# A minibinder for a PqqD family protein from Ignavibacteriota

Target sequence: MPQLNLLELISDDLIPVRKVQHEIINNFVVLKFKNSKKGFIDKLFFKNKKEVTYKIDLDEIGSFIWLLIDGKKSVNSLINFTSEKFGEKVEPVDQRVKLFLKQMNDNHLIILFKKEENKSINS

Starting binder sequence: ELEKAVDIKNEKKKLRIVLFLRLKPKSKGKYEFTIRIFFGNAEDNSEELSLKRSFEYEVAEDEELSEEELEEKFEKLFEKAKKKQEKELQ

The two are predicted to dock like this:
Amino acid sequence: MPQLNLLELISDDLIPVRKVQHEIINNFVVLKFKNSKKGFIDKLFFKNKKEVTYKIDLDEIGSFIWLLIDGKKSVNSLINFTSEKFGEKVEPVDQRVKLFLKQMNDNHLIILFKKEENKSINS
Amino acid sequence: ELEKAVDIKNEKKKLRIVLFLRLKPKSKGKYEFTIRIFFGNAEDNSEELSLKRSFEYEVAEDEELSEEELEEKFEKLFEKAKKKQEKELQ
Repeated sequence: MPQLNLLELISDDLIPVRKVQHEIINNFVVLKFKNSKKGFIDKLFFKNKKEVTYKIDLDEIGSFIWLLIDGKKSVNSLINFTSEKFGEKVEPVDQRVKLFLKQMNDNHLIILFKKEENKSINS
Repeated sequence: ELEKAVDIKNEKKKLRIVLFLRLKPKSKGKYEFTIRIFFGNAEDNSEELSLKRSFEYEVAEDEELSEEELEEKFEKLFEKAKKKQEKELQ
């Protein structure tokens, strides 16, 4: 049996939500943001840096997925839309999309939440 | 300028990650770090579905790192990033 891995932790019914704003440059998504928290690179290289400006460029497929993230579509929906748009060039689409989302979550660019039965919450 | 890359494949899952790391000195005390991660198919060497990170990091001139210090820290960063990507593909 293969070991349980992090891709198995991204269930199809999770709902991604964007945590950073984006720009569209040359038809691709670019994420720009500042972070005052010390990260691994700051601790390894430079102990006194206060703020780092980050730029994240997404390619065509990554841009498509990011723009679909609206806080309503599930991971399963993102997989299906990505498969429909790009066909065989994104196979294995379920695992590649989940890996992409995992990396985005690890970098604090999205959050993943599980939609519960919402009738009890709307009081 | 320092750069290093690795291509990591899992044939059973048909997954591939290419990790690229670059450290580019810009001017006194300024360094640009580039991390590129491509998520692909193990049977195809094209670069599809990528996440590129870049950022600029600055130190004071009197705290500038020596070439040897930069190389040592760069290698530590690359090995940590490589191990992280290897775990993603397990």

All structures and binding outcomes here are computed predictions, not assay results.

## Serine in place of Leu49

Does a mutant with serine in place of the binder's Leu49 outperform the starting design, our first template?

Prediction: No, it underperforms.

The loop leucine rests against the target's Ile61, Arg96 and Phe100. Serine instead hydrogen-bonds to Arg96 and the backbone of Lys89, and the binder shifts, losing the backbone pairing between its Lys52 and the target's Asp57. Polar bonds seem a poor substitute for this nonpolar contact.

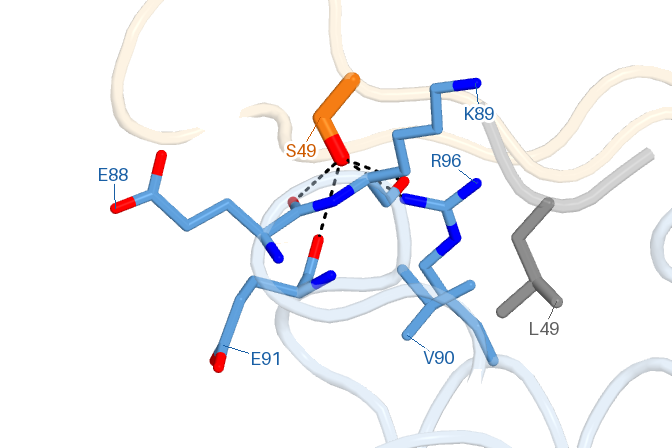
Serine (orange) in place of Leu49 (gray, overlaid on the new pose), near target Lys89 and Arg96 (blue). These views use one predicted model apiece and draw its polar contacts as dashes; the text counts only contacts that most of the models share.

## Leucine in place of Lys80

Is leucine in place of the binder's Lys80 an upgrade or a downgrade?

Prediction: A large downgrade, with no reliable binding pose.

From the binder's helix, Lys80 touches the target's Phe40. Leucine might seem a natural partner for that ring, so the contacts leave this result unexplained. Lysine's longer reach or water-friendly tip may matter.

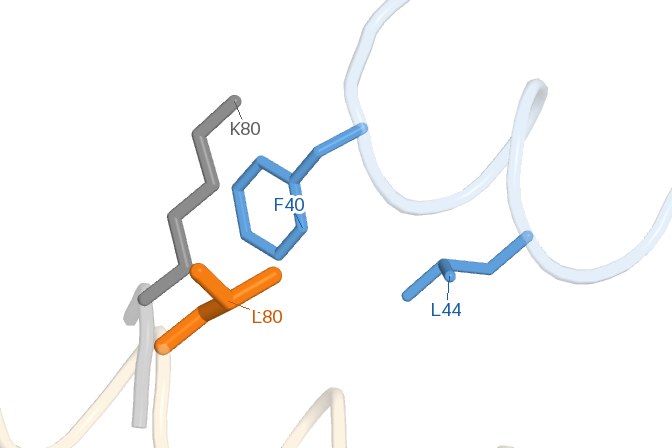
Leucine in place of Lys80, with target Phe40 and Leu44.

## Asparagine in place of Leu23

Is asparagine in place of the binder's Leu23 harmful or helpful to the complex?

Prediction: Very harmful; the mutant finds no convincing placement.

Leu23, on the second strand, lies against the target's Phe45. Asparagine is similar in size but polar, and probably suits that aromatic surface poorly.

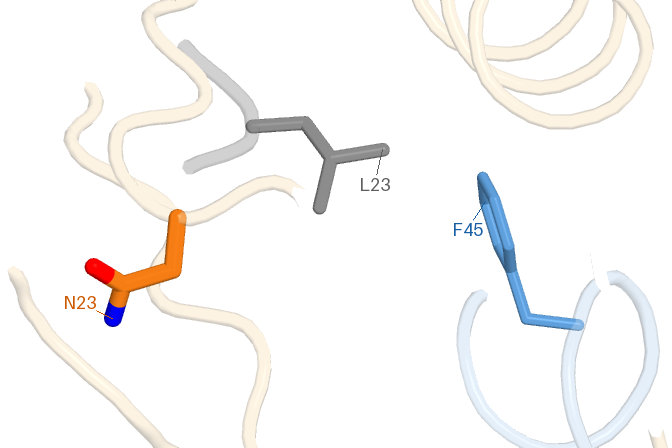
Asparagine in place of Leu23, overlaid on the template's pose beside target Phe45.

## Leucine in place of Gly40

Could leucine in place of the binder's Gly40 boost affinity?

Prediction: Yes, it likely does, and this mutant becomes the template.

Both residues only graze the target's Arg96. Elsewhere, the binder's Glu47 gains contact with the target's Lys89 and a backbone hydrogen bond to Arg96, while its Glu48 nears the like-charged target Asp59. The benefit may be indirect: replacing flexible glycine could steady the third strand and the following loop.

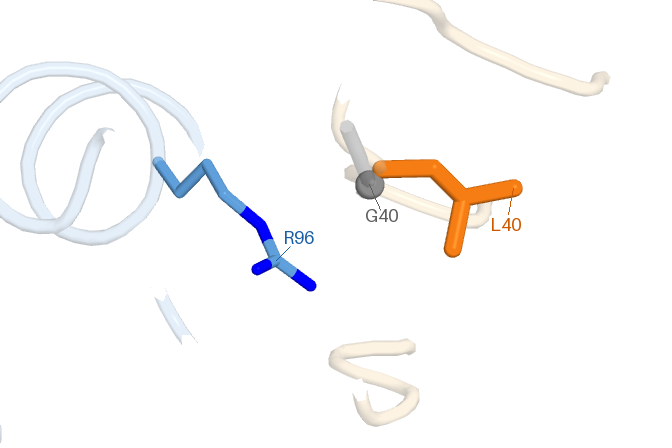
Leucine in place of Gly40, with target Arg96.

## Tyrosine in place of Leu49

What does tyrosine in place of the binder's Leu49 do to target engagement?

Prediction: Probably much weaker engagement, without a dependable pose.

The leucine it replaces nestles among the target's Ile61, Arg96 and Phe100. A rigid, hydroxyl-tipped ring may not fit there. Together with serine, this suggests that both size and nonpolar character count.

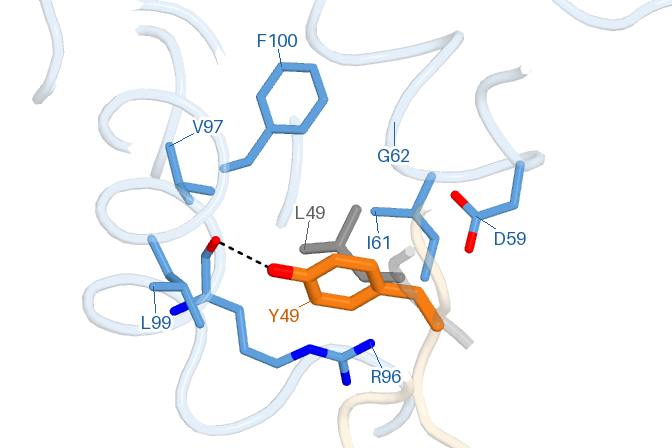
Tyrosine in place of Leu49, with target Ile61, Arg96 and Phe100.

## Tryptophan in place of Tyr57

Compared with the template, does tryptophan in place of the binder's Tyr57 improve binding?

Prediction: No, binding is on a par, and the template keeps tyrosine.

On the fourth strand, tyrosine meets the target's Phe46, Lys49 and Val52. Tryptophan keeps Phe46 and trades the others for Phe45, which the binder's Phe33 and Leu77 stop touching. The larger ring seems merely to redistribute contact.

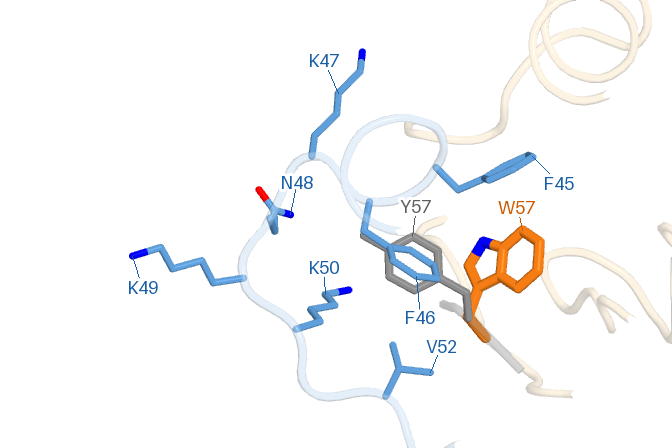
Tryptophan in place of Tyr57, with target Phe45, Phe46, Lys49 and Val52.

## Methionine in place of Leu51

Is it correct that methionine in place of the binder's Leu51 outperforms the template?

Prediction: Correct, and the mutation is carried forward.

From the fourth strand, leucine reaches only the target's Ile56. Methionine keeps that contact and adds Leu58, Phe100, Gln103 and Met104. Its longer, flexible chain appears to fill a largely nonpolar space between the target's strand and helix.

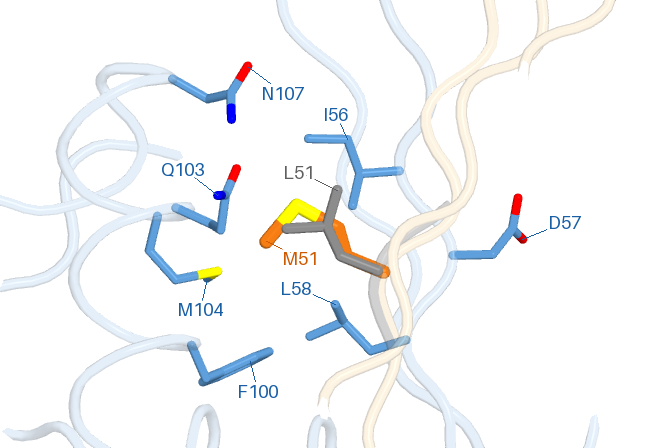
Methionine in place of Leu51, with target Ile56, Leu58, Phe100, Gln103 and Met104.

## Tyrosine in place of Lys13

For binding, is tyrosine in place of the binder's Lys13 a step up or down?

Prediction: A step down.

The loop lysine just brushes the target's Pro92, whereas tyrosine lies against Leu7 and Gln95. New backbone bonds form elsewhere, but the binder's Ile17 loses the target's Leu99, and its Phe39 loses Phe100. Those nonpolar contacts may be worth more than the gains.

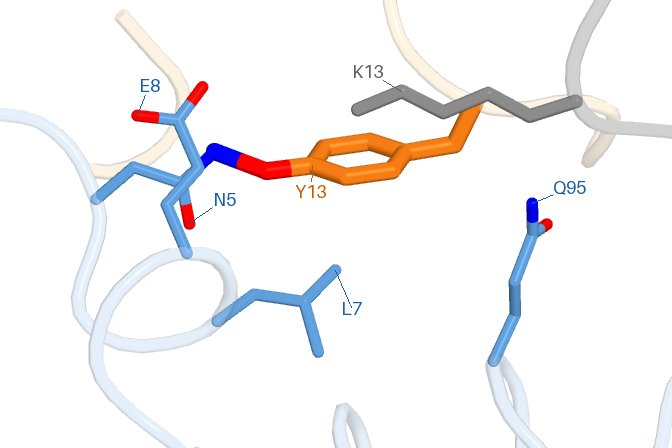
Tyrosine in place of Lys13, with target Leu7 and Gln95.

## Tyrosine in place of Glu47

Does tyrosine in place of the binder's Glu47 help or harm the complex?

Prediction: It harms it.

This loop glutamate forms a salt bridge and a backbone hydrogen bond with the target's Lys89. Tyrosine touches Phe86, Lys89 and Val90 and retains the backbone bond to Arg96, but loses both polar links to Lys89. The added surface apparently does not compensate.

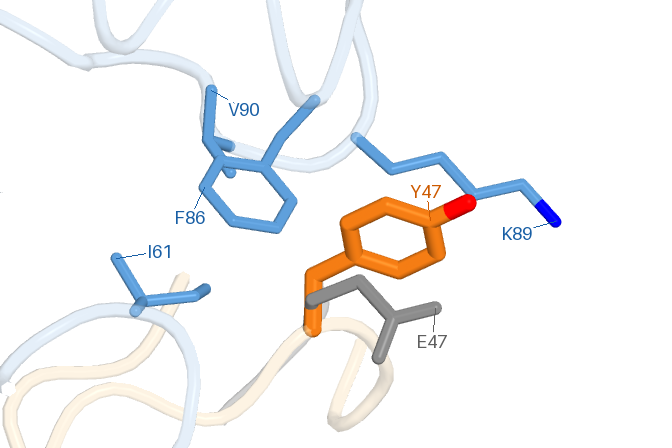
Tyrosine in place of Glu47, with target Phe86, Lys89 and Val90.

## Arginine in place of Leu49

Could arginine in place of the binder's Leu49 strengthen binding?

Prediction: No, it likely weakens binding greatly, and no credible pose emerges.

In the current template, leucine touches the target's Ile61, Ile65, Arg96 and Phe100. Arginine would bring positive charge into a mostly greasy site beside another arginine. All the replacements tried here point to a preference for a medium-sized nonpolar side chain.

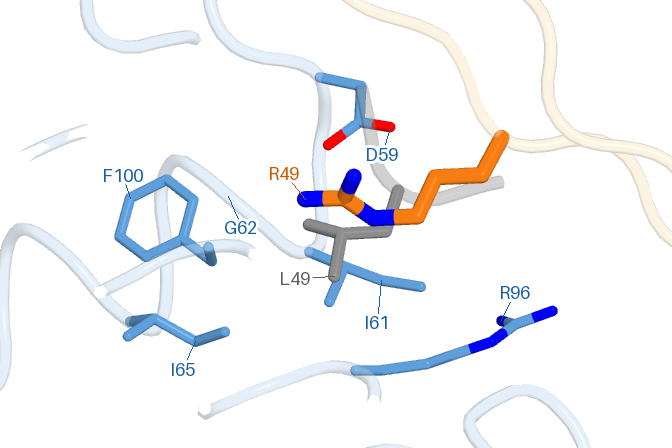
Arginine in place of Leu49, with target Ile61, Ile65, Arg96 and Phe100.

## Asparagine in place of Lys13

How does asparagine in place of the binder's Lys13 affect engagement?

Prediction: Engagement probably weakens.

A glancing contact with the target's Pro92 becomes one with Gln95, and the binder's Leu15 gains the target's Arg96. These changes do not explain the decline. Since tyrosine also falls short, lysine's charge or its effect on the loop may matter.

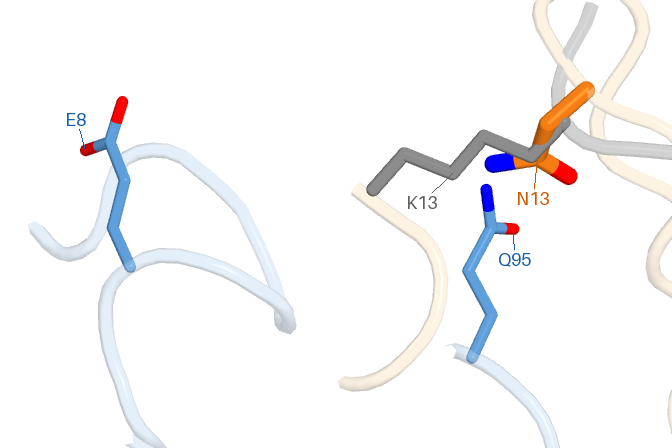
Asparagine in place of Lys13, with target Glu8 and Gln95.

## Alanine in place of Ile17

Has binding improved over the template with alanine in place of the binder's Ile17?

Prediction: No, it has declined sharply.

Ile17, on the second strand, leans on the target's Leu99, while alanine makes no lasting target contact. The binder's Glu47 also lets go of the target's Lys89, although its Glu88 gains a hydrogen bond to Gln103. A methyl group is probably too short to cover Leu99.

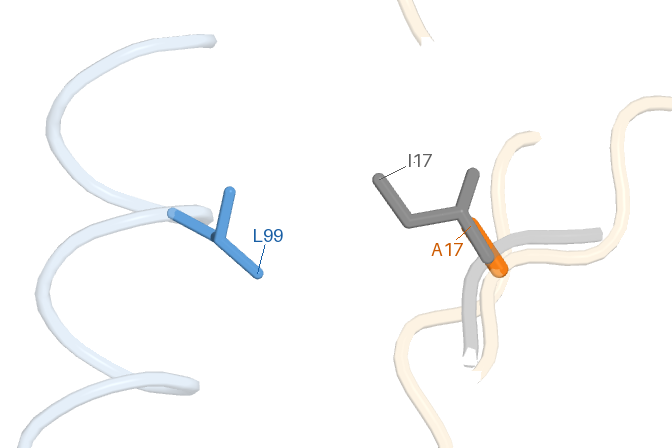
Alanine in place of Ile17, with target Leu99.

## Aspartate in place of Glu48

Is it fair to say that aspartate in place of the binder's Glu48 beats the template?

Prediction: No, performance is about equal, so glutamate stays.

The loop glutamate sits near the target's like-charged Asp59. The shorter aspartate forms a salt bridge with Arg96 instead, but the binder's Glu47 loses its links to the target's Lys89. Gain and loss may cancel.

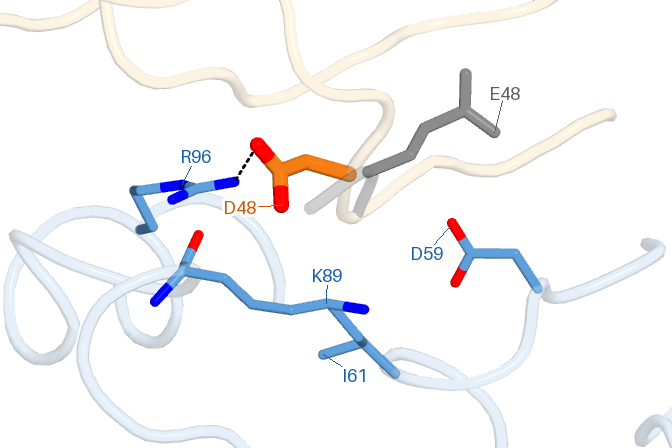
Aspartate in place of Glu48, with target Asp59, Lys89 and Arg96.

## Leucine in place of Lys14

Is the mutant with leucine in place of the binder's Lys14 an upgrade or a downgrade?

Prediction: A steep downgrade, leaving its position on the target uncertain.

Lys14, on the second strand, only skims the target's Pro92 in the template. So faint a contact cannot account for the effect, which may involve charge or the binder's own structure.

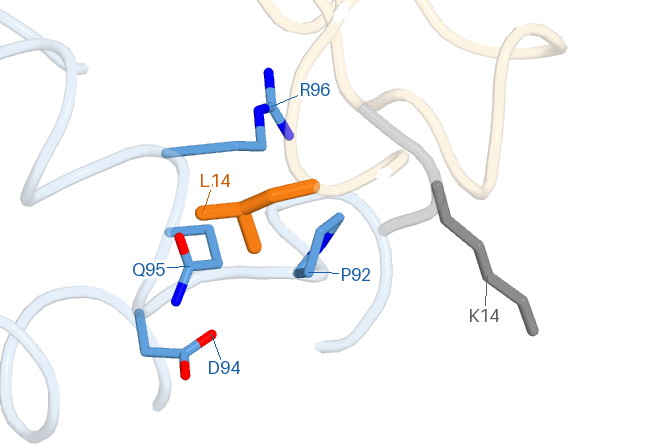
Leucine in place of Lys14, overlaid on the template's pose near target Pro92 and Gln95.

## Arginine in place of Lys84

Is arginine in place of the binder's Lys84 helpful or harmful?

Prediction: Harmful.

Both residues reach from the helix to form a salt bridge with the target's Asp106, and arginine avoids lysine's closeness to the like-charged Lys102. However, the binder's Glu47 loses its bonds to the target's Lys89 and approaches the negative Glu60. Any cost may lie in that distant change, since the local contacts do not explain it.

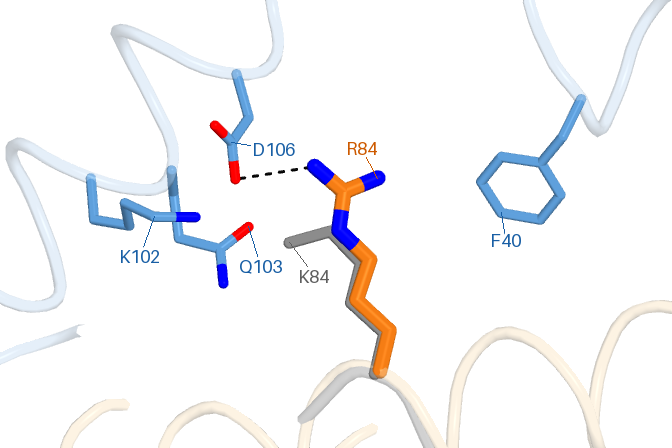
Arginine in place of Lys84, with target Lys102 and Asp106.

## Glutamate in place of Lys73

Could glutamate in place of the binder's Lys73 raise affinity?

Prediction: No, it likely lowers affinity substantially.

This helix lysine lies along the target's Leu44 and Phe45 and hydrogen-bonds to the Leu44 backbone. Glutamate, shorter and unable to donate that bond, holds no steady contact. Nearby, the binder's Lys76 loses the target's Leu44 as its Leu77 picks it up. Lysine's long stem and amino tip plausibly both suit this spot.

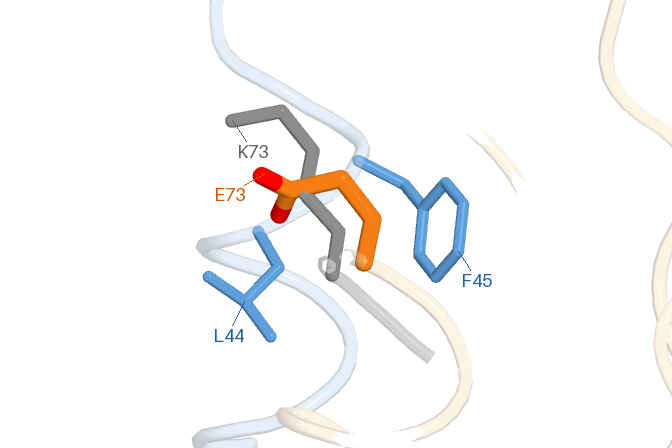
Glutamate in place of Lys73, with target Leu44 and Phe45.

## Lysine in place of Arg53

What follows for target engagement from lysine in place of the binder's Arg53?

Prediction: Probably stronger engagement, and this mutant becomes the template.

On the fourth strand, both residues touch the target's Ile56 and hydrogen-bond to Asn107. Lysine lies against Tyr54 rather than Asn107, while the binder's Met51 loses the target's Leu58. The slimmer side chain may sit better along the target's strand.

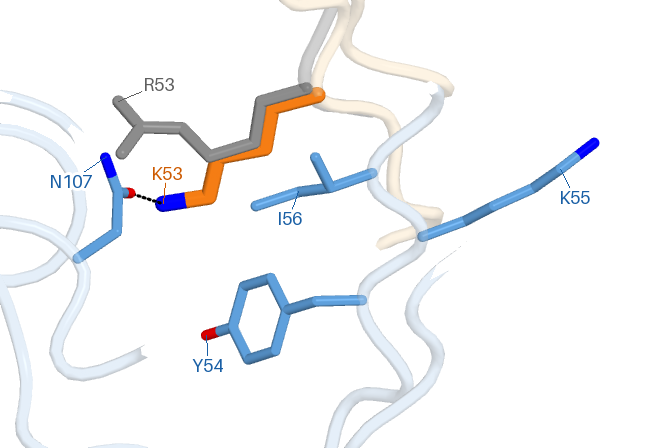
Lysine in place of Arg53, with target Tyr54, Ile56 and Asn107.

## The resulting design

The best design carries leucine in place of Gly40, methionine in place of Leu51 and lysine in place of Arg53. It is predicted to bind far better than the starting design, with a confidently modelled interface.

Final binder sequence: ELEKAVDIKNEKKKLRIVLFLRLKPKSKGKYEFTIRIFFLNAEDNSEELSMKKSFEYEVAEDEELSEEELEEKFEKLFEKAKKKQEKELQ

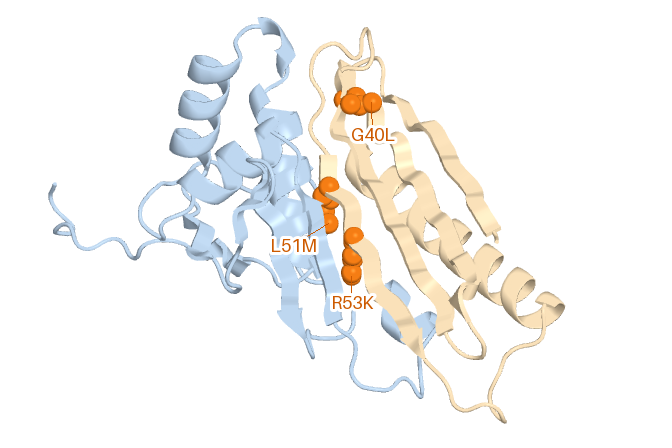
The whole complex, with the target pale blue, the binder pale orange and the mutated side chains as orange spheres.

## What this target wants from a binder

The predictions favor a binder strand paired with the target's Lys55 and Asp57, through the backbone of binder Ser54 and Lys52, with nonpolar contacts alongside. On the binder, they favor leucine at 49 for the target's Ile61 and Phe100, flexible methionine at 51 by Ile56, and isoleucine at 17 against Leu99, which binder Phe39 also covers. Lysine suits binder position 53, and leucine is preferred to glycine at 40.

The target's stretch from Phe40 to Phe46 is best served in these models by the binder's Leu23, an aromatic ring at 57, and lysines at 73 and 80. Binder Glu47 near the target's Lys89, and binder Lys84 opposite Asp106, are also worth keeping.

The predictions argue against polar or bulky residues at binder position 49, asparagine at 23, alanine at 17 and charge reversal at 73. They also discourage replacing the binder's Lys13 or Lys14 just because they make little contact, or assuming that a larger or greasier side chain will improve predicted binding.